A binder for this site on a LuxR C-terminal-related transcriptional regulator from an unclassified Streptomyces faced a mixed chemical problem: satisfying the backbone hydrogen bonds of a β-strand while covering hydrophobic side chains bordered by arginines. Nothing was measured in a laboratory; the structures and every outcome came from computational prediction.

Target sequence: MSLRRRFTDLCEGRADRFTEQVSGRDGSGRTFCADLTATAVVGPDGTAGLVILLSRAGDGAGAERRGEQMLSELDARVLEGVASGASTVQLASRLYMSRQGVEYRVGRLLRRFDAPNRPALVARAHGLGMFSLGQWPPRVLPDFVE

Starting minibinder, 71 residues: QDDFKALLDEFNKNGFPYILATLDGDNTIKVTIVAGNKVYEAEIRPSDDPKEALIDVILEILSQFIDYDDQ

In silico complex, binder last:
């Protein structure tokens, strides 16, 4: 089945997500094999976007790292907010925190996940399997919350 | 397009590309692509079907990383 048809199904609401094994070439010209996971972002009028994640074959063993990624309740909610695109101001209001407190926790999450920025933090959390699939806003699975 | 070469390098070194593409209420497509420590952001205003434009953008981006044979 073509990728275009699969993406069309997501946009038309016929599917919530799909995973497909793909191959390609990296920047050095080496061939790689990866799992492509695409998830529909659902808005009030149906599908409002897509999230696509590529994970290398064999790197999908996020379960092995679950114990290392135990988050406090508040850090989990901060991570969920970052994953949904919330600003620092929105998170501070939503979580009853100062803006400085939000920035502090985001910074700790960035360091903990070895992520240089918020989008990279979200991508690494997806790669570790920390979020429920096919759900918006994203939710950190209870297995990763202290 | 030139930014995509850097994305391929980051994919090999630092993990998994993450593509978020959304359609807002005024039919603007917002794209964020993350690979390692590189982020590409774009805003596209399609003249035609916004959902097909969304899919076209995603497939164009993916063509930089993967081989696929069904257009």
């Amino acid at each position: 089945m073509s990728l275009r048809r699969r993406f069309t199904d997501l946009c038309e609401g016929r599917a919530d997500r799909f995973t497909e094994q793909v191959s390609g070439r990296d920047g050095s010209g080496r061939t790689f094999c990866a799992d492509l996971t695409a998830t529909a972002v659902v808005g009030p009028d149906g599908t409002a976007g897509l999230v696509i994640l590529l994970s290398r074959a064999g790197d999908g063993a996020g379960a092995e790292r679950r114990g290392e990624q135990m988050l406090s309740e508040l850090d989990a909610r901060v991570l969920e907010g970052v994953a949904s695109g919330a600003s620092t101001v929105q998170l501070a209001s939503r979580l009853y925190m100062s803006r400085q407190g939000v920035e502090y926790r985001v910074g700790r999450l960035l360091r903990r996940f070895d992520a240089p920025n918020r989008p990279a933090l979200v991508a690494r959390a997806h790669g570790l399997g920390m979020f429920s699939l096919g759900q918006w806003p994203p939710r950190v699975l209870p297995d990763f919350v202290e | 397009q030139d930014d995509f070469k850097a994305l391929l390098d980051e994919f090999n070194k630092n993990g998994f590309p993450y593509i978020l593409a959304t359609l807002d209420g005024d039919n603007t497509i917002k794209v964020t692509i993350v690979a390692g420590n590189k982020v590409y952001e774009a805003e596209i205003r399609p003249s035609d079907d916004p959902k097909e434009a969304l899919i076209d953008v995603i497939l164009e981006i993916l063509s930089q990383f993967i081989d696929y044979d069904d257009q």

The binder's first strand paired with target A48, L50, I52 and L54, and its second helix lay against target R4, F7, T8 and C11. Each candidate was made from the template, the best design up to that point, and mutations were kept only when they improved on it.

The first candidate combined I19L, K51M and L59F, written hereafter as I19->L, K51->M and L59->F. Strand residue I19 had paired with target I52; in the second helix, K51 had hydrogen-bonded to the target C11 backbone and L59 had touched target R4 and F7. Predicted binding was essentially unchanged. L19 kept the pairing, M51 retained only a nonpolar contact, and F59 additionally reached target L3.

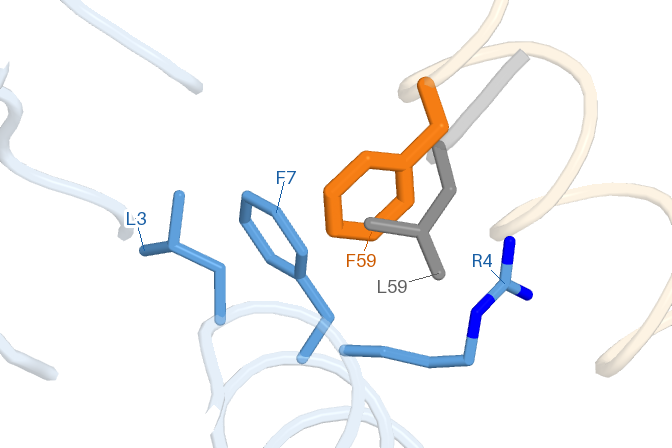
L59->F beside target L3, R4 and F7, with the old side chain gray, the new one orange and target residues blue. Throughout, dashed lines are the polar contacts of just the one model drawn; the description keeps to bonds found in a majority of the models.

Y18->K replaced a strand residue lying against target V51, A123 and H126, while I58->V shortened a helix residue touching target F7, L50 and I52. The modelled interaction held steady. K18 met target L53 instead and V58 lost target L50, suggesting that the surrendered contacts were dispensable.

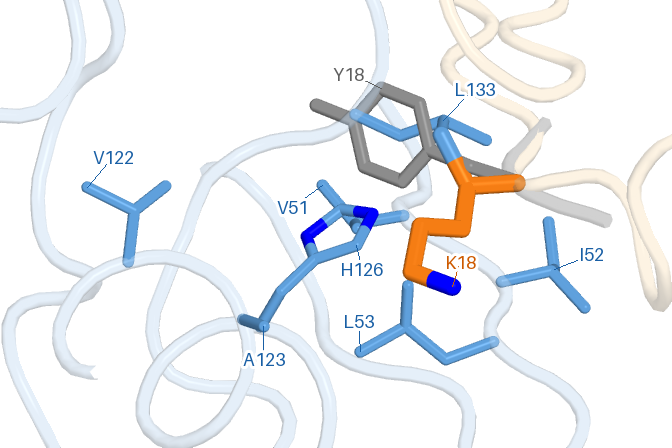
Y18->K among target V51, L53, A123 and H126.

P17->L altered the strand residue paired with target L54, and Q71->N the terminal residue whose backbone bonded to target R4. The modelled interaction got stronger, and this candidate became the template. L17 kept the pairing, N71 had no stable contact, and binder F11 and G15 gained target L54 and R56, respectively. Replacing proline, which lacks an amide hydrogen, plausibly regularized the strand, although neither mutation was tested alone.

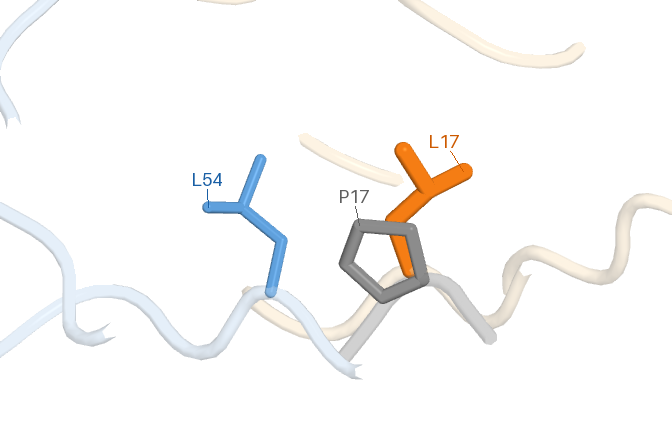
P17->L next to target L54.

Next came F16->W, at a strand position touching target L53 and S55, and E52->S, at a helix position salt-bridged to target R4. Predicted binding stayed level. W16 shifted to target G127 and S52 made no lasting contact, so that bridge appeared nonessential.

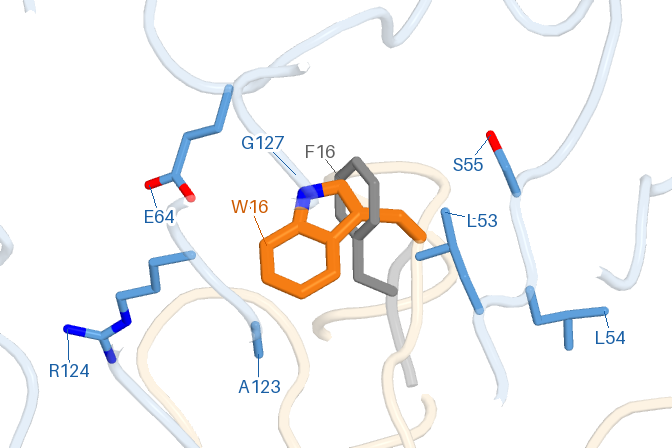
F16->W with target L53, S55 and G127.

I55->Q, L62->A and I66->S changed the second helix and following loop. I55 had touched target F7, T8 and C11; L62, target F7 and L36; and I66, target V22, S23, F32 and L54. The modelled interaction remained about as strong. Each site kept fewer neighbors, but the binder shifted and its K5 reached target R25 and G27, possibly compensating.

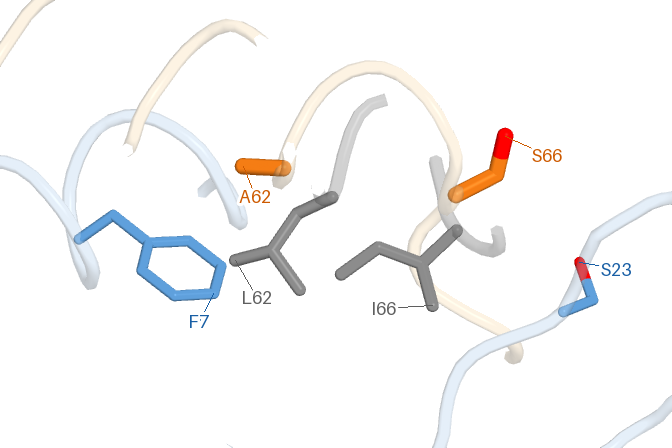
I66->S and L62->A near target F7 and S23, with the old binder superimposed on the new pose.

Another candidate carried N12->H, L17->W and N37->F. N12, in the first helix, had contacted target D26 and R56, L17 had paired with target L54, and loop residue N37 had grazed target P116. The set was predicted to diminish binding. The contacts persisted and did not explain the loss.

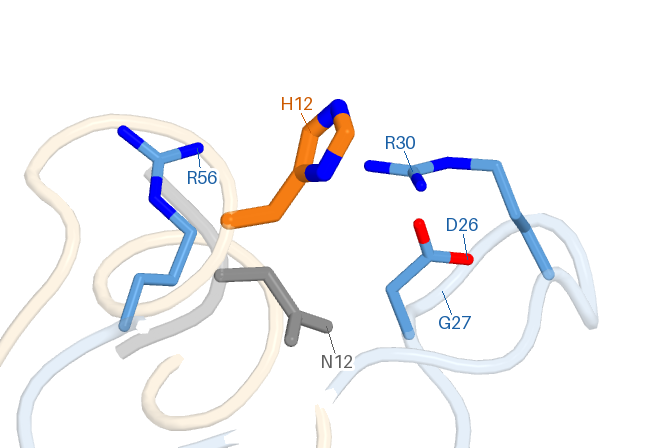
N12->H near target D26, G27 and R56.

L17->Q and L23->A altered strand residues paired with target L54 and A48. The modelled interaction got weaker. Both backbone pairings survived, but the binder's I19 side chain lost contact with target I52, hinting at looser packing along the strand.

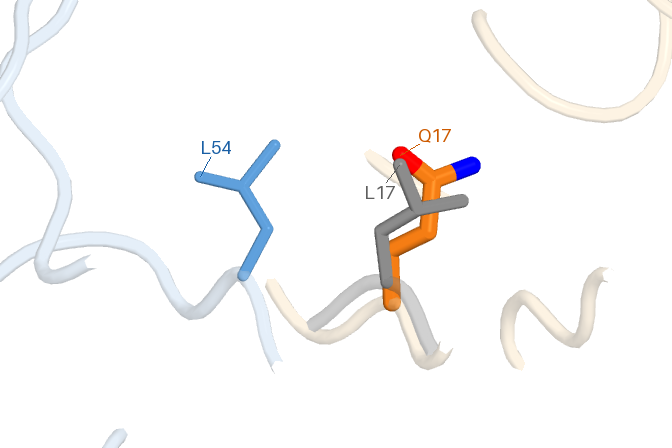
L17->Q beside target L54.

F16->I, L23->S and D69->T replaced residues that had, respectively, touched target L53 and S55, paired with target A48 and brushed target S2. Expected binding hardly moved. I16 met target H126, T69 had no steady partner, and S23 kept its pairing, suggesting that position 23 worked mainly through its backbone.

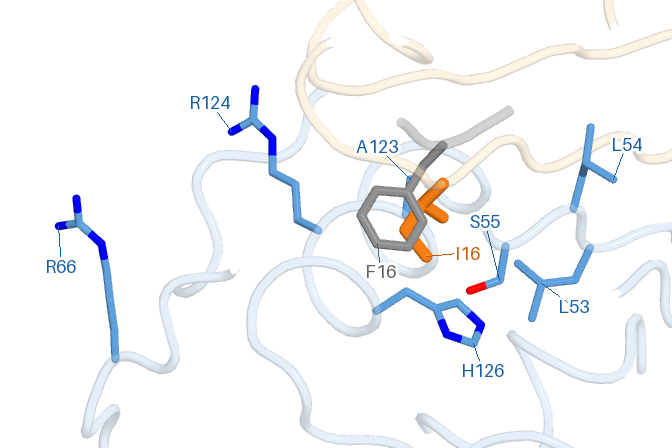
F16->I with target L53, S55 and H126.

N12->D, F16->T and K51->L followed. N12 had contacted target D26 and R56, F16 target L53 and S55, and K51 the target C11 backbone. The modelled interaction was comparable to the template's. D12 added a salt bridge to target R56 and a hydrogen bond to target G27, perhaps offset by T16's faint contacts and the hydrogen bond lost with L51.

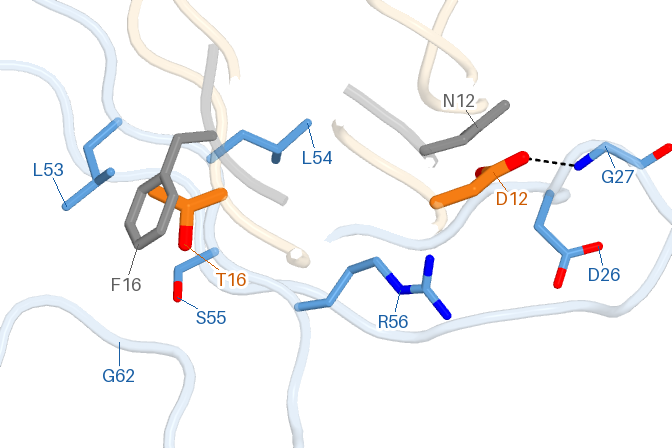
N12->D and F16->T among target D26, G27, S55 and R56.

L17->G, on the strand opposite target L54, was combined with I58->V and L62->F, at helix positions that together covered target F7, L36, L50 and I52. The modelled interaction got far weaker. G17 kept only backbone pairing, V58 lost target L50, and F62 exchanged target F7 for L54. Since I58->V had been tolerated earlier, a flexible glycine in the strand or a bulky ring at 62 was the likelier cause.

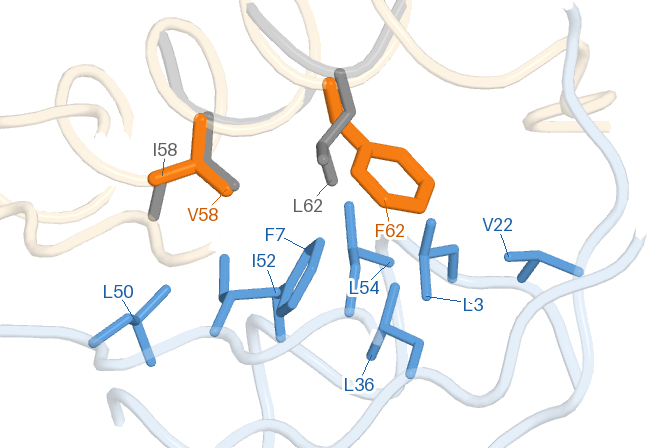
L62->F and I58->V against target F7, L36, L50, I52 and L54.

F16->M, D56->N and I66->L altered, in turn, a neighbor of target L53 and S55, a salt bridge to target R4, and a loop contact with target V22, S23, F32 and L54. No appreciable change in binding was predicted. M16 still touched target L53, N56 hydrogen-bonded to the arginine, and L66 kept the hydrophobic neighbors, apparently making adequate substitutes even though binder L17 lost its side-chain contact.

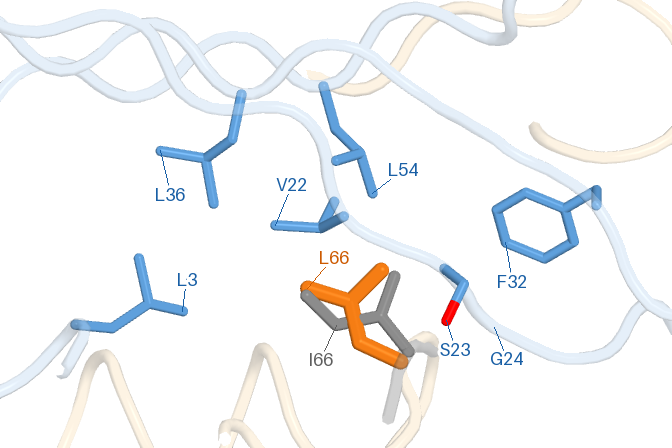
I66->L near target V22, F32 and L54.

L59->V shortened a helix residue touching target R4 and F7, and D67->E lengthened a loop residue paired with target S23. The modelled interaction stayed much the same. V59 kept only target F7, while E67 added a salt bridge to target R25; the effects may have been small or offsetting.

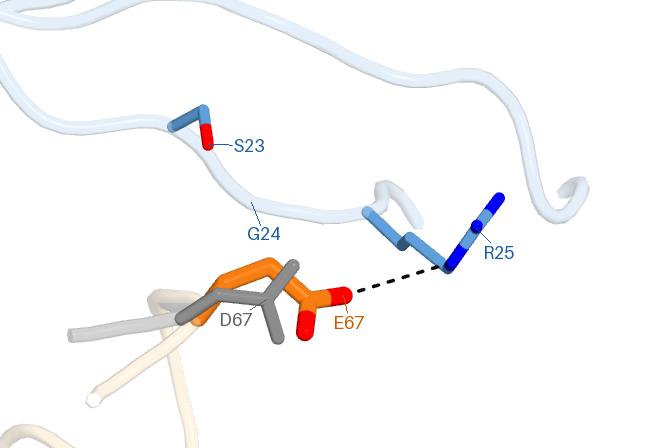
D67->E alongside target S23, G24 and R25.

Y18->T, V57->T and L62->Q were tried together. Y18 had touched target V51 and A123, helix residue V57 had no stable target contact, and L62 had met target F7 and L36. The combination was predicted to boost binding and became the template. T18 kept target A123, Q62 only skimmed the target, and binder L20 and T32 gained contacts with the target helix bearing P119, V122 and A123. A smaller, strand-favoring threonine at 18 may have let the sheet settle closer, though its contribution was not isolated.

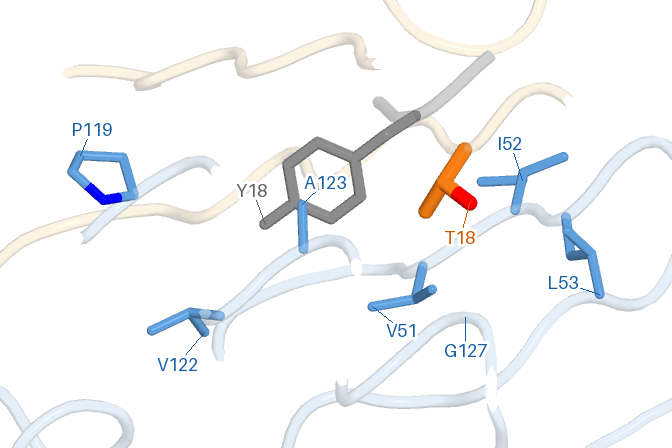
Y18->T among target V51, P119, V122 and A123.

L20->Q, A35->G and F65->T came next. L20 had rested against target V122 and A123, second-strand A35 had grazed target R124, and helix residue F65 had touched target L54. Predicted binding diminished sharply. Q20 moved to target V51, G35 lost contact, and T65 barely reached target F32 and L54. Lost hydrophobic burial and a more flexible second strand were both plausible causes.

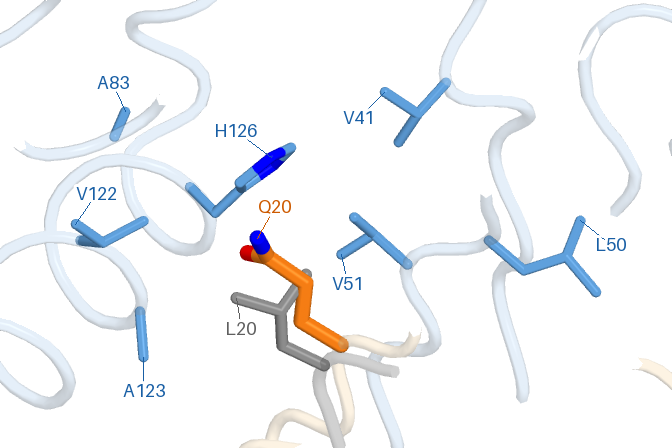
L20->Q near target V51, V122 and A123.

N37->Y and I66->Y changed loop residues, the former lightly touching target D114 and R124, the latter lying against target V22 and L54. A weaker modelled interaction resulted. Y37 engaged target D114 and Y66 kept its neighbors, leaving no clear explanation, although the earlier candidate with an aromatic residue at 37 had also declined.

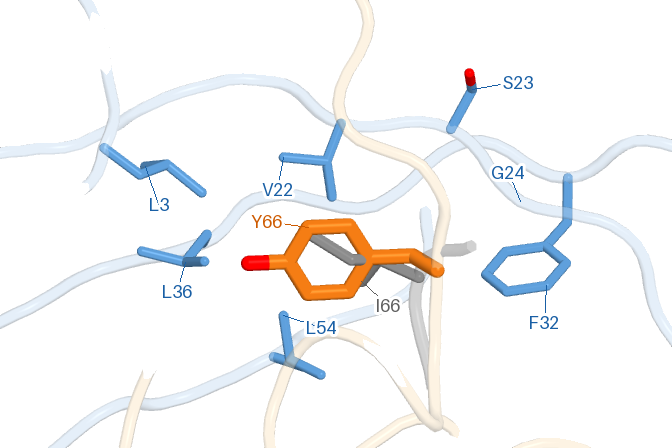
I66->Y with target V22, F32 and L54.

T18->F, L23->V and K51->Q replaced residues contacting target A123, A48 and C11, respectively. They were predicted to diminish binding. V23 stayed paired, Q51 lost the hydrogen bond, and F18 turned to target V51, while binder L20 lost target V122 and A123. As tyrosine may have done earlier, the ring at 18 possibly held the sheet away from that helix.

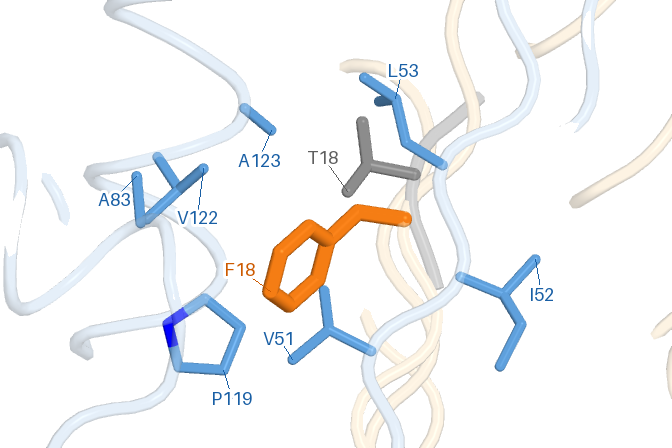
T18->F beside target V51, V122 and A123.

L20->W and T22->F enlarged strand residues, the first touching target V122 and A123 and the second target G49. The modelled interaction got weaker. W20 met target V51 and V122, and F22 added target W136, but binder G36 and V39 lost their contacts with target R124, P116 and A120. The added bulk probably displaced the neighboring part of the sheet.

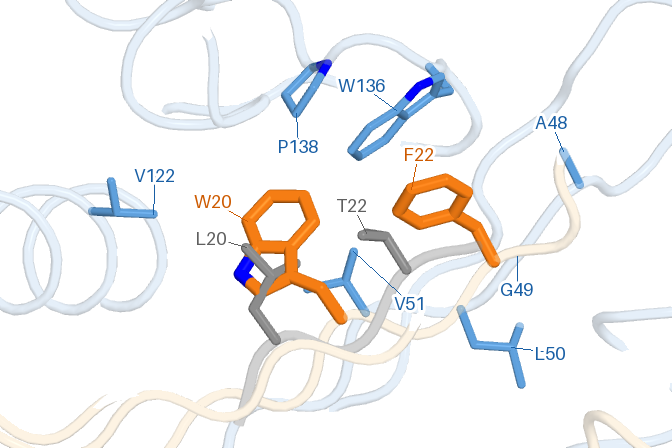
L20->W and T22->F among target G49, V51, V122 and W136.

F16->T changed a strand residue then touching target S55 and G62, and D67->E a loop residue brushing target S23 and G24. The pair was predicted to boost binding and was retained. T16 kept target S55, and E67 formed a backbone hydrogen bond with target S23, perhaps anchoring the tail. Both mutations had appeared in neutral candidates, so their benefit seemed to depend on context.

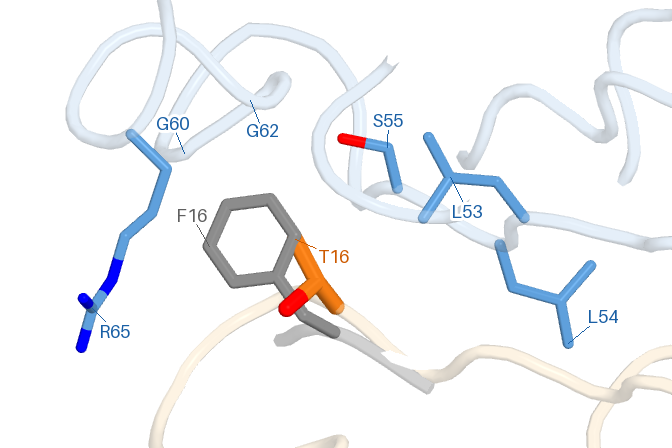
F16->T near target S55 and G62.

That candidate was the best overall, carrying F16->T, P17->L, Y18->T, V57->T, L62->Q, D67->E and Q71->N. Its interface was confidently predicted, and its modelled interaction was far stronger than that of the starting design.

Final sequence: QDDFKALLDEFNKNGTLTILATLDGDNTIKVTIVAGNKVYEAEIRPSDDPKEALIDTILEIQSQFIEYDDN

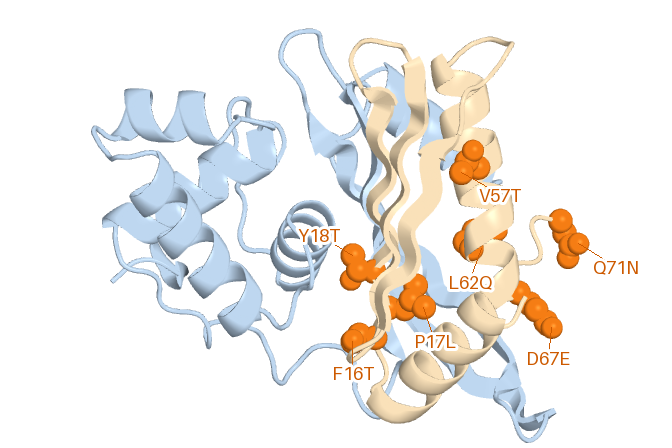
The whole final complex, with the target pale blue, the binder pale orange and side chains that differ from the start as orange spheres.

The predictions favored a binder strand whose positions 17, 19, 21 and 23 paired with target L54, I52, L50 and A48. The preferred side chains were leucine at 17, compact threonines at 16 and 18, and leucine at 20 against target V122 and A123, with binder T32, V34 and V39 covering the same target helix. Hydrophobic binder residues at 55, 58 and 59 surrounded target F7 but tolerated some substitution, while those at 65 and 66 covered target L54. Position 62 could be polar, and extra salt bridges brought no evident gain.

Because mutations always came in groups, the warnings applied to combinations. The predictions disfavored candidates with glycine, glutamine or tryptophan at binder position 17, those introducing aromatic rings at 18, 20, 22, 37, 62 or 66, and the one that made 20 and 65 polar while placing glycine at 35.